Designing a nanobody against a DUF7582 protein

A methionine projects from a helix of the target, a DUF7582 domain-containing protein from Onygenales, and the starting nanobody reaches it with its CDR1 and CDR3 binding loops. Next to it sits a phenylalanine, and nearby a cluster of aspartates faces CDR2.

Target sequence: MAEPQRILLDKAKLNQGLAALDAAMGQEPMIYAFSPITMISPGGYPAVAYFQNRSSTEDVDVIIDPEHAVDKDVATAIRNTMKQVGEDLLFGRKWINEDVSMFLTPQARQSLFQDATKQNIVLWDGPHLRVLAAPLEWGLETKLRRLSTTPNHPKVVSDMNDIVVILKFLIDRNGAPLKQNTIQSLNRNGFDVAIKDDVIKKAAAEYQAQYGTQPFC

Starting nanobody: QVQLVESGGGVVQTGDSLMLSCTVSGHTSDVKAVGWFRQTPRKQREFVAAIGVKDYITIYGNSVKGRFTVSRDNAKNMVYLRMNSLKPEDTAVYFCAVLMKGYLSVTYPENYDYWGQGTQVTVSS

A model of the two together, with the target as the first chain:
Amino acid sequence: MAEPQRILLDKAKLNQGLAALDAAMGQEPMIYAFSPITMISPGGYPAVAYFQNRSSTEDVDVIIDPEHAVDKDVATAIRNTMKQVGEDLLFGRKWINEDVSMFLTPQARQSLFQDATKQNIVLWDGPHLRVLAAPLEWGLETKLRRLSTTPNHPKVVSDMNDIVVILKFLIDRNGAPLKQNTIQSLNRNGFDVAIKDDVIKKAAAEYQAQYGTQPFC
Amino acid sequence: QVQLVESGGGVVQTGDSLMLSCTVSGHTSDVKAVGWFRQTPRKQREFVAAIGVKDYITIYGNSVKGRFTVSRDNAKNMVYLRMNSLKPEDTAVYFCAVLMKGYLSVTYPENYDYWGQGTQVTVSS
């Protein structure tokens, strides 16, 4: 089930890919008519492009605006354009993909899109394509949950680094430590298991080691 | 083009644990997720759990979260469903299935492309 090795996308390759995608979307009449198409992206793309705590990522995860994702013709054109750009740049067909969407209900996709719009962290802004960071609380939830359910995952170190950076941003925005019960009870879909206490304690310890303060109250 | 075979079903007592296995074979390069569903007579298939191939992300139905764990072994192309604290209400035929399109939700059975034949789990009171 594992895929072959993928090219890693640093900031320069991400900019090259998104610029090519933006331009290609402008050449497709079905897509151009609704420009700009908005997407939201969690995970590695914000980590490389916005937080800069990672030098590269394996792919760009996106959720396409639900308004356009339900239109079969528009969505197919976008998906084909994403794959073709990957082939043309030798990044592979899966360099940008919607795989994160399969773990979300339609209601959660809609609410995440609305919350990302309010958050307004812009990762890419071109004439045909706009990419926003997904809500950072959701990114935090998913990484904490992965550490809770799969503690020996190969990406444990990078997940913890991302968690600490996201916590710093959320605390700075909040002006105070975050309420632990609020973070630990995050469950966007309602389907997910609780985040384990030992994972919360590890994240707090790592945050304190790096920033010298407690992340939770 | 993808074949799935469930195993590990059987008869157990309330409170027992059981582990189901799903062997995934064939053309697996496009598999995005493996899901577990269950069905009782005269009812629709109920979503139980799913695991993503790329990111190991797991998601659980409300009736089983906290009790069931889905995991995978890439070396053997196997996906497991560990079922703890079993109740009579967990009695069903359990199916594994593969989802090939990452933009479709793992929670809807109609989104899955290939299905196993199912394995019976019976929990005695």

Every structure and every effect on binding here is a computer prediction, not a measurement. Each candidate is built on the best design so far, called the incumbent. Numbering runs sequentially along each chain, without an antibody scheme.

1. Ser105Phe replaces a CDR3 serine that only grazes target Met102, Leu104 and Arg109. The variant is predicted to bind the target better and becomes the incumbent. The new ring lies against target Met102, Phe103, Leu104 and Thr105, probably covering a largely nonpolar patch that serine leaves exposed.

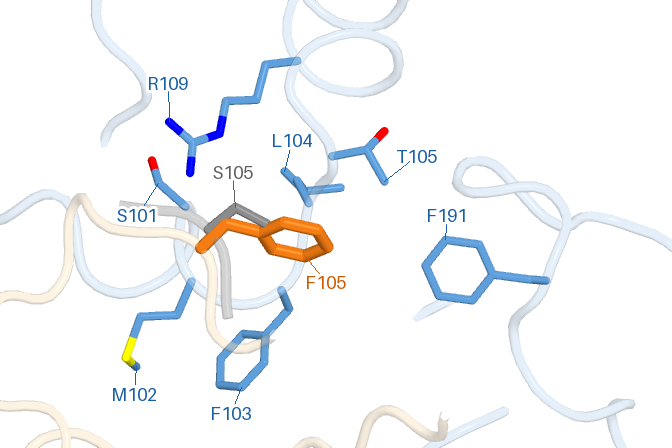
Ser105Phe near target Met102 through Thr105, with the old side chain gray, the new one orange and target residues blue. Each close-up shows one of several predicted models, with close polar atoms joined by dashes; the text follows the consensus of the predictions, so the two can differ.

2. Tyr56His and Ile59Pro alter CDR2. The tyrosine rests on target His153 and Pro154 and makes a backbone hydrogen bond to Thr150, while the isoleucine meets target Phe191. The result is a predicted affinity loss. Histidine merely brushes target His153, whereas proline touches target Phe103 and Phe191. The smaller ring may be responsible, though proline could also strain the backbone.

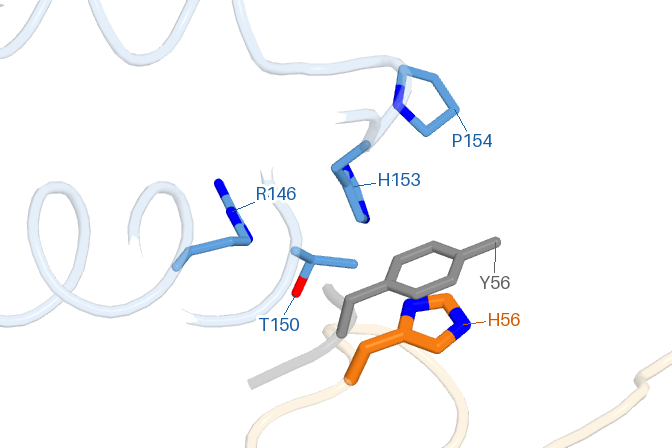
Tyr56His beside target Thr150, His153 and Pro154.

3. Gly102Asp and Tyr103Phe change CDR3, where the glycine hydrogen-bonds backbone to backbone with target Met102. The tyrosine lies against target Arg79 and Glu98, its backbone bonding to Arg109. This candidate falls far short of the incumbent in predicted binding. Of those contacts only Arg79 remains, and the new aspartate sits near target Asp99. Charge repulsion and the missing hydroxyl may both contribute.

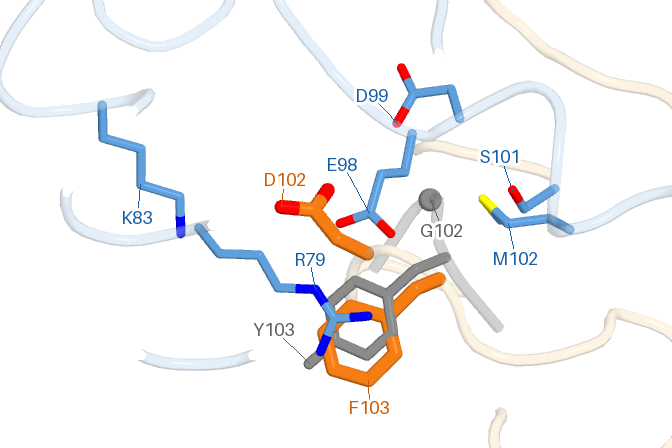
Gly102Asp and Tyr103Phe with target Arg79, Glu98, Asp99 and Met102.

4. Phe105Pro removes the CDR3 ring that covers target Met102 through Thr105. Bearing this replacement, the binder is expected to bind less strongly. Proline leans on target Arg109 instead, apparently a poor exchange for broad nonpolar contact.

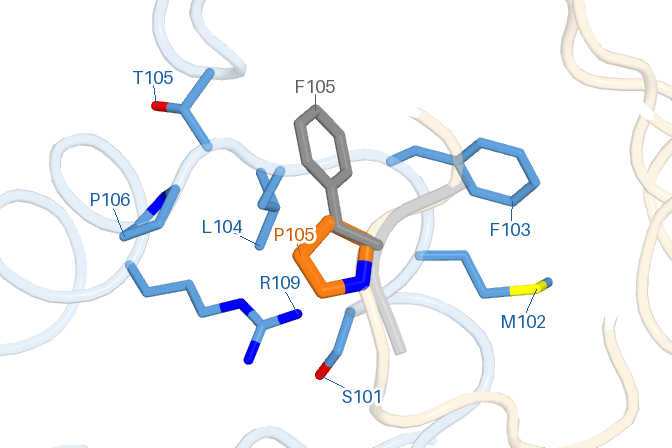
Phe105Pro with target Met102 through Thr105 and Arg109.

5. Met100Glu and Thr107Leu replace CDR3 residues that have no consistent contact with the target. Once they are introduced, the modelled interaction strengthens, and both join Phe105 in the incumbent. Glutamate still finds no steady partner and leucine just reaches target Phe191, while binder Lys54 settles against target Asp59. These small shifts do not explain the gain or show which replacement matters.

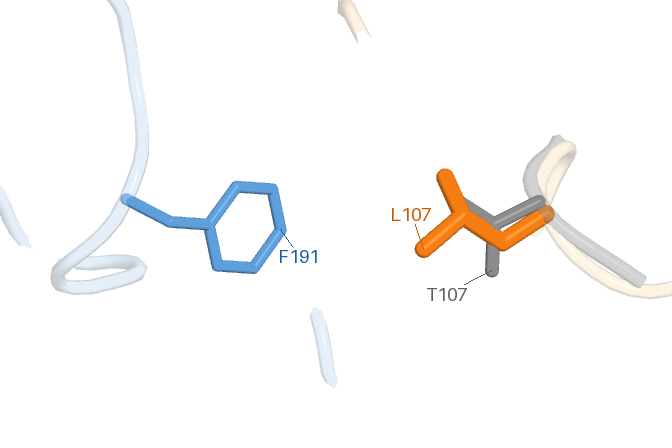
Thr107Leu beside target Phe191.

6. Gly52Asn replaces a CDR2 glycine that skims target Phe103, and Tyr103Arg replaces the CDR3 ring lying on target Arg79 and Glu98. The variant is predicted to bind far worse. Asparagine presses on target Phe103, and arginine keeps the tyrosine's partners but brings positive charge close to target Arg79. Binder Lys54 also loses its bonds to target Asn97 and Asp99. Repulsion and crowding of CDR2 are both plausible causes.

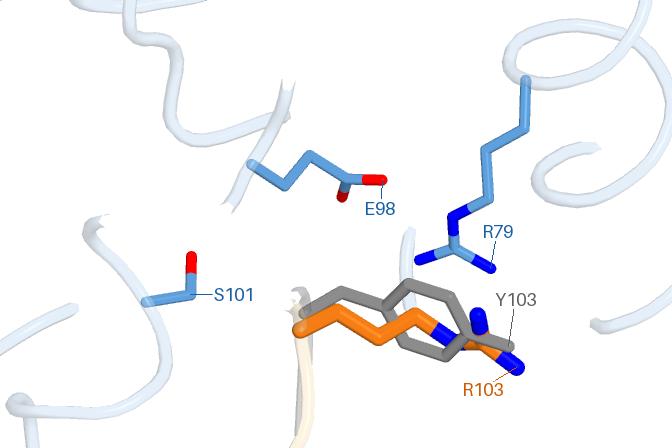
Tyr103Arg with target Arg79, Glu98 and Ser101.

7. Thr58Ala trims a CDR2 residue in light contact with target Thr149 and Thr150, while Leu99Asn replaces a CDR3 leucine resting on target Met102. The pair gives a large loss of predicted affinity. No reliable bound arrangement emerges, so the new contacts are unknown. A polar amide may be a poor neighbor for methionine, but that is conjecture.

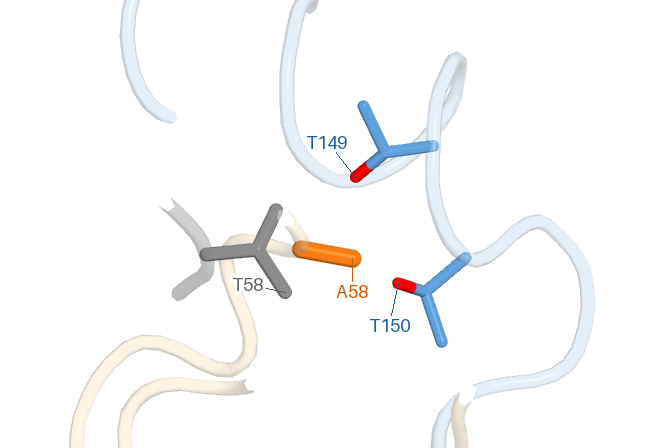
Thr58Ala with target Thr149 and Thr150.

8. Asp55Gln and Tyr56Pro alter CDR2, where the aspartate's backbone bonds to target Arg146 and the tyrosine covers target Thr150, His153 and Pro154. With both, the binder is computed to bind much less strongly. Glutamine still hydrogen-bonds to target Arg146, but proline retains only Thr150. Losing the ring and constraining the loop probably hurt, although glutamine may share the blame.

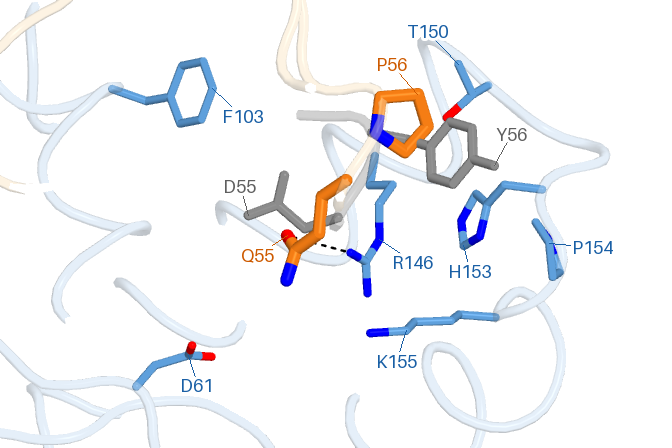
Asp55Gln and Tyr56Pro with target Arg146, Thr150, His153 and Pro154.

9. Ser29Ala in CDR1 accompanies Lys54Arg in CDR2. The serine's backbone bonds to target Lys94, while the lysine forms salt bridges with target Asp59, Asp61 and Asp99 and a hydrogen bond with Asn97. With both replacements in place, the predicted interaction weakens. Alanine loses the backbone bond, and arginine gives up target Asp61 and Asn97 while approaching the target's positive Arg6. Either change could be costly.

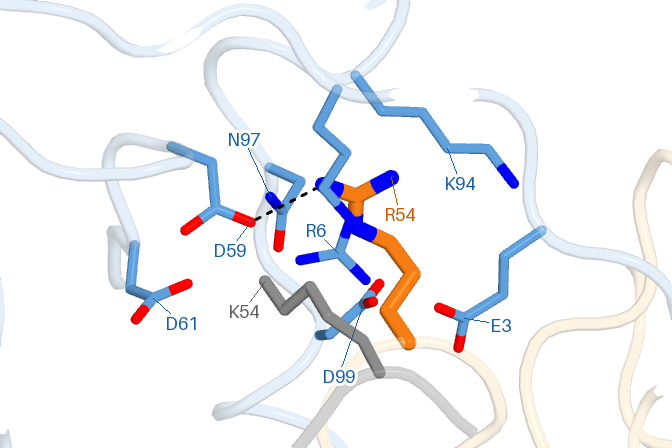
Lys54Arg among target Arg6, Asp59, Asp61, Asn97 and Asp99.

10. Lys54Arg now comes alone, replacing the lysine held among those target aspartates. This variant is predicted to bind worse than the incumbent, so arginine is enough to cause a loss. It bridges target Asp59 and Asp99 but again misses Asp61 and Asn97, and lies near target Arg6 and Lys94. Lysine's compact charged tip seems to fit where arginine's broad one cannot.

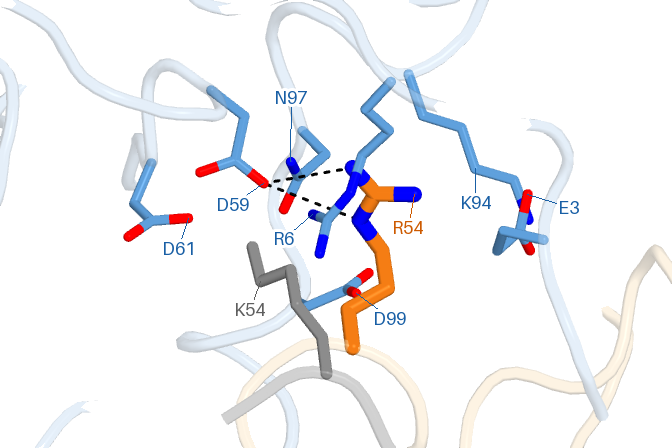
Lys54Arg with target Arg6, Asp59, Asp61, Lys94 and Asp99.

11. Tyr56Ile exchanges the CDR2 ring on target Thr150, His153 and Pro154 for a branched side chain. Predicted affinity falls. Isoleucine keeps target Thr150 and His153 but misses Pro154, and binder Asp55 loses its backbone bond to target Arg146. Histidine and proline also miss that target proline, suggesting that tyrosine's reach matters.

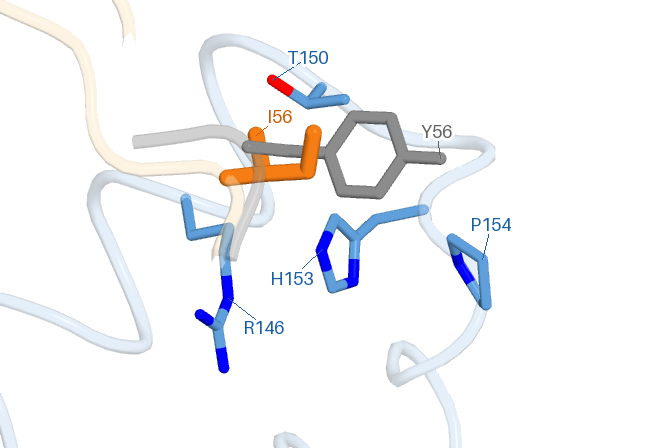
Tyr56Ile beside target Arg146, Thr150, His153 and Pro154.

12. Phe105Pro returns, now on the incumbent carrying Glu100 and Leu107, and again removes the ring from target Met102 through Thr105. This candidate underperforms the incumbent in modelled binding. Proline once more settles on target Arg109, which supports the idea that the nonpolar patch needs covering in either background.

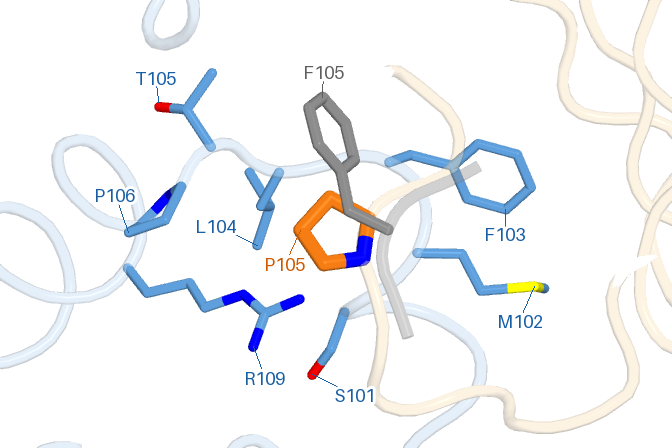
Phe105Pro near target Met102, Phe103, Leu104, Thr105 and Arg109.

13. Asp30Ile replaces a CDR1 aspartate salt-bridged to target Lys94, and Ile57Met lengthens a CDR2 residue touching target Phe103. Carrying both, the binder has about the same predicted strength, and the incumbent stays. The new isoleucine has no lasting contact, while methionine keeps target Phe103 and adds Thr142 and Arg146. Both changes may be neutral, or a gain may offset a loss.

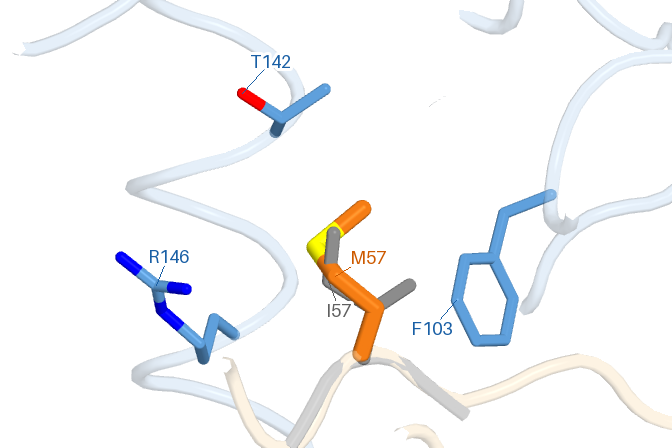
Ile57Met with target Phe103, Thr142 and Arg146.

14. Ile59Val shortens a CDR2 side chain that meets target Phe103 and Phe191. The computed interaction remains much as it was, and the replacement is not kept. Valine holds on to target Phe103 alone, so this position's contact with Phe191 appears dispensable.

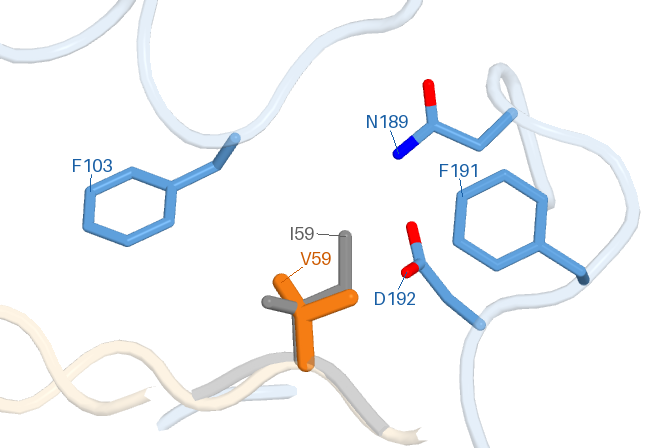
Ile59Val beside target Phe103 and Phe191.

15. Lys32Gln neutralizes a CDR1 lysine that lies against target Met102 and forms a salt bridge with Asp99. The variant is expected to bind worse. Glutamine keeps target Met102 and hydrogen-bonds to Lys94, but the salt bridge disappears, as does the one from binder Lys54 to target Asp99. That acidic residue probably needs positive partners.

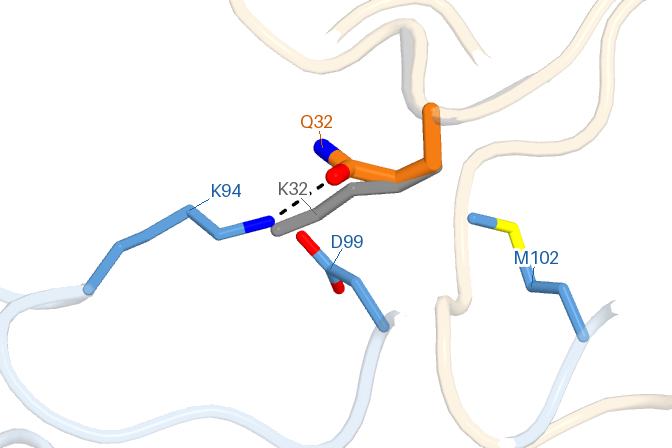
Lys32Gln with target Lys94, Asp99 and Met102.

16. Leu104Gly and Phe105Ser shrink adjacent CDR3 residues. The leucine brushes target Met102 and Arg109, and the ring spans target Met102 through Thr105. Predicted affinity drops steeply. Both new residues only graze target Met102, and binder Lys32 and Lys54 lose their bridges to target Asp99. The uncovered patch likely contributes, and glycine may loosen the loop as well.

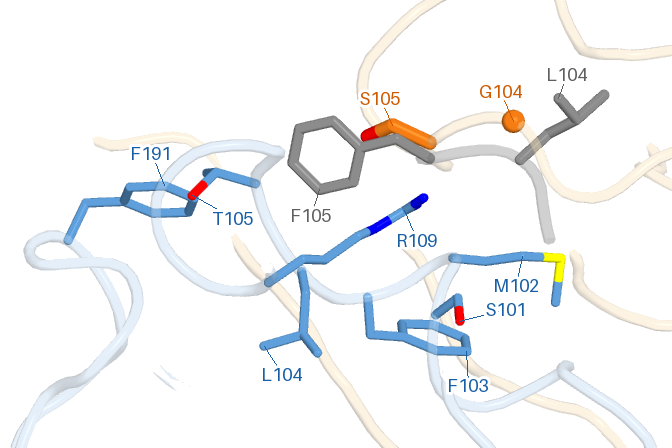
Leu104Gly and Phe105Ser with target Met102 through Thr105 and Arg109.

17. Leu99Val shortens the CDR3 leucine resting on target Met102. This candidate trails the incumbent in predicted binding. Valine still touches the methionine, but CDR1 suffers: binder Asp30, Lys32 and Ala33 lose interactions with target Lys94, Asp99 and Met102, respectively. Leucine's shape may help seat the neighboring loop.

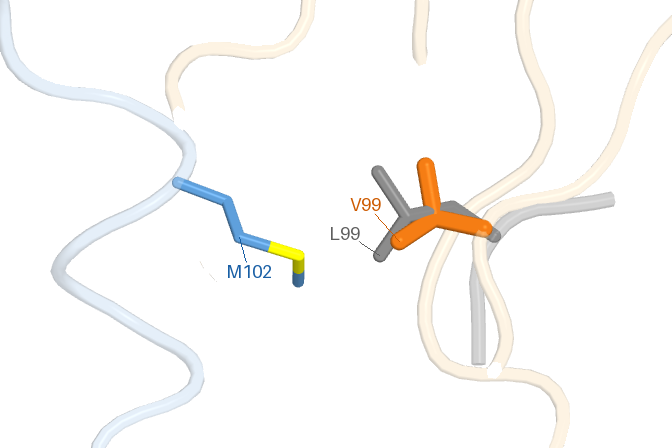
Leu99Val beside target Met102.

The best design is candidate 5, which carries Met100Glu, Ser105Phe and Thr107Leu. It is predicted to bind far better than the starting nanobody, and its interface is modelled with confidence.

Final sequence: QVQLVESGGGVVQTGDSLMLSCTVSGHTSDVKAVGWFRQTPRKQREFVAAIGVKDYITIYGNSVKGRFTVSRDNAKNMVYLRMNSLKPEDTAVYFCAVLEKGYLFVLYPENYDYWGQGTQVTVSS

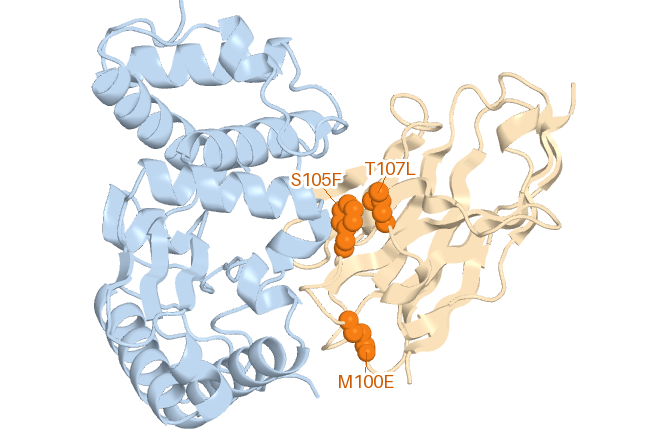
The final complex, with the target pale blue, the binder pale orange and the side chains that differ from the start as orange spheres.

The predictions favor a binder that surrounds target Met102 and Phe103 with nonpolar side chains. That means an aromatic ring at binder position 105 and leucine at 99, alongside Ala33, Ile57 and Val106, with backbone hydrogen bonds from binder Gly102 and Val106. They also favor lysines at binder positions 32 and 54 facing the target's aspartates, and tyrosine at 56 reaching target Pro154. Binder Tyr103 and the Glu100 and Leu107 pair look worth keeping, though the evidence comes only from combined replacements.

Binder position 59 tolerates valine, and positions 30 and 57 tolerate a joint change. The models argue against shrinking the rings at binder positions 56 and 105, shortening Leu99, neutralizing Lys32 or treating arginine as equivalent to Lys54. Placing like charges beside target Arg79 or Asp99 is probably best avoided too.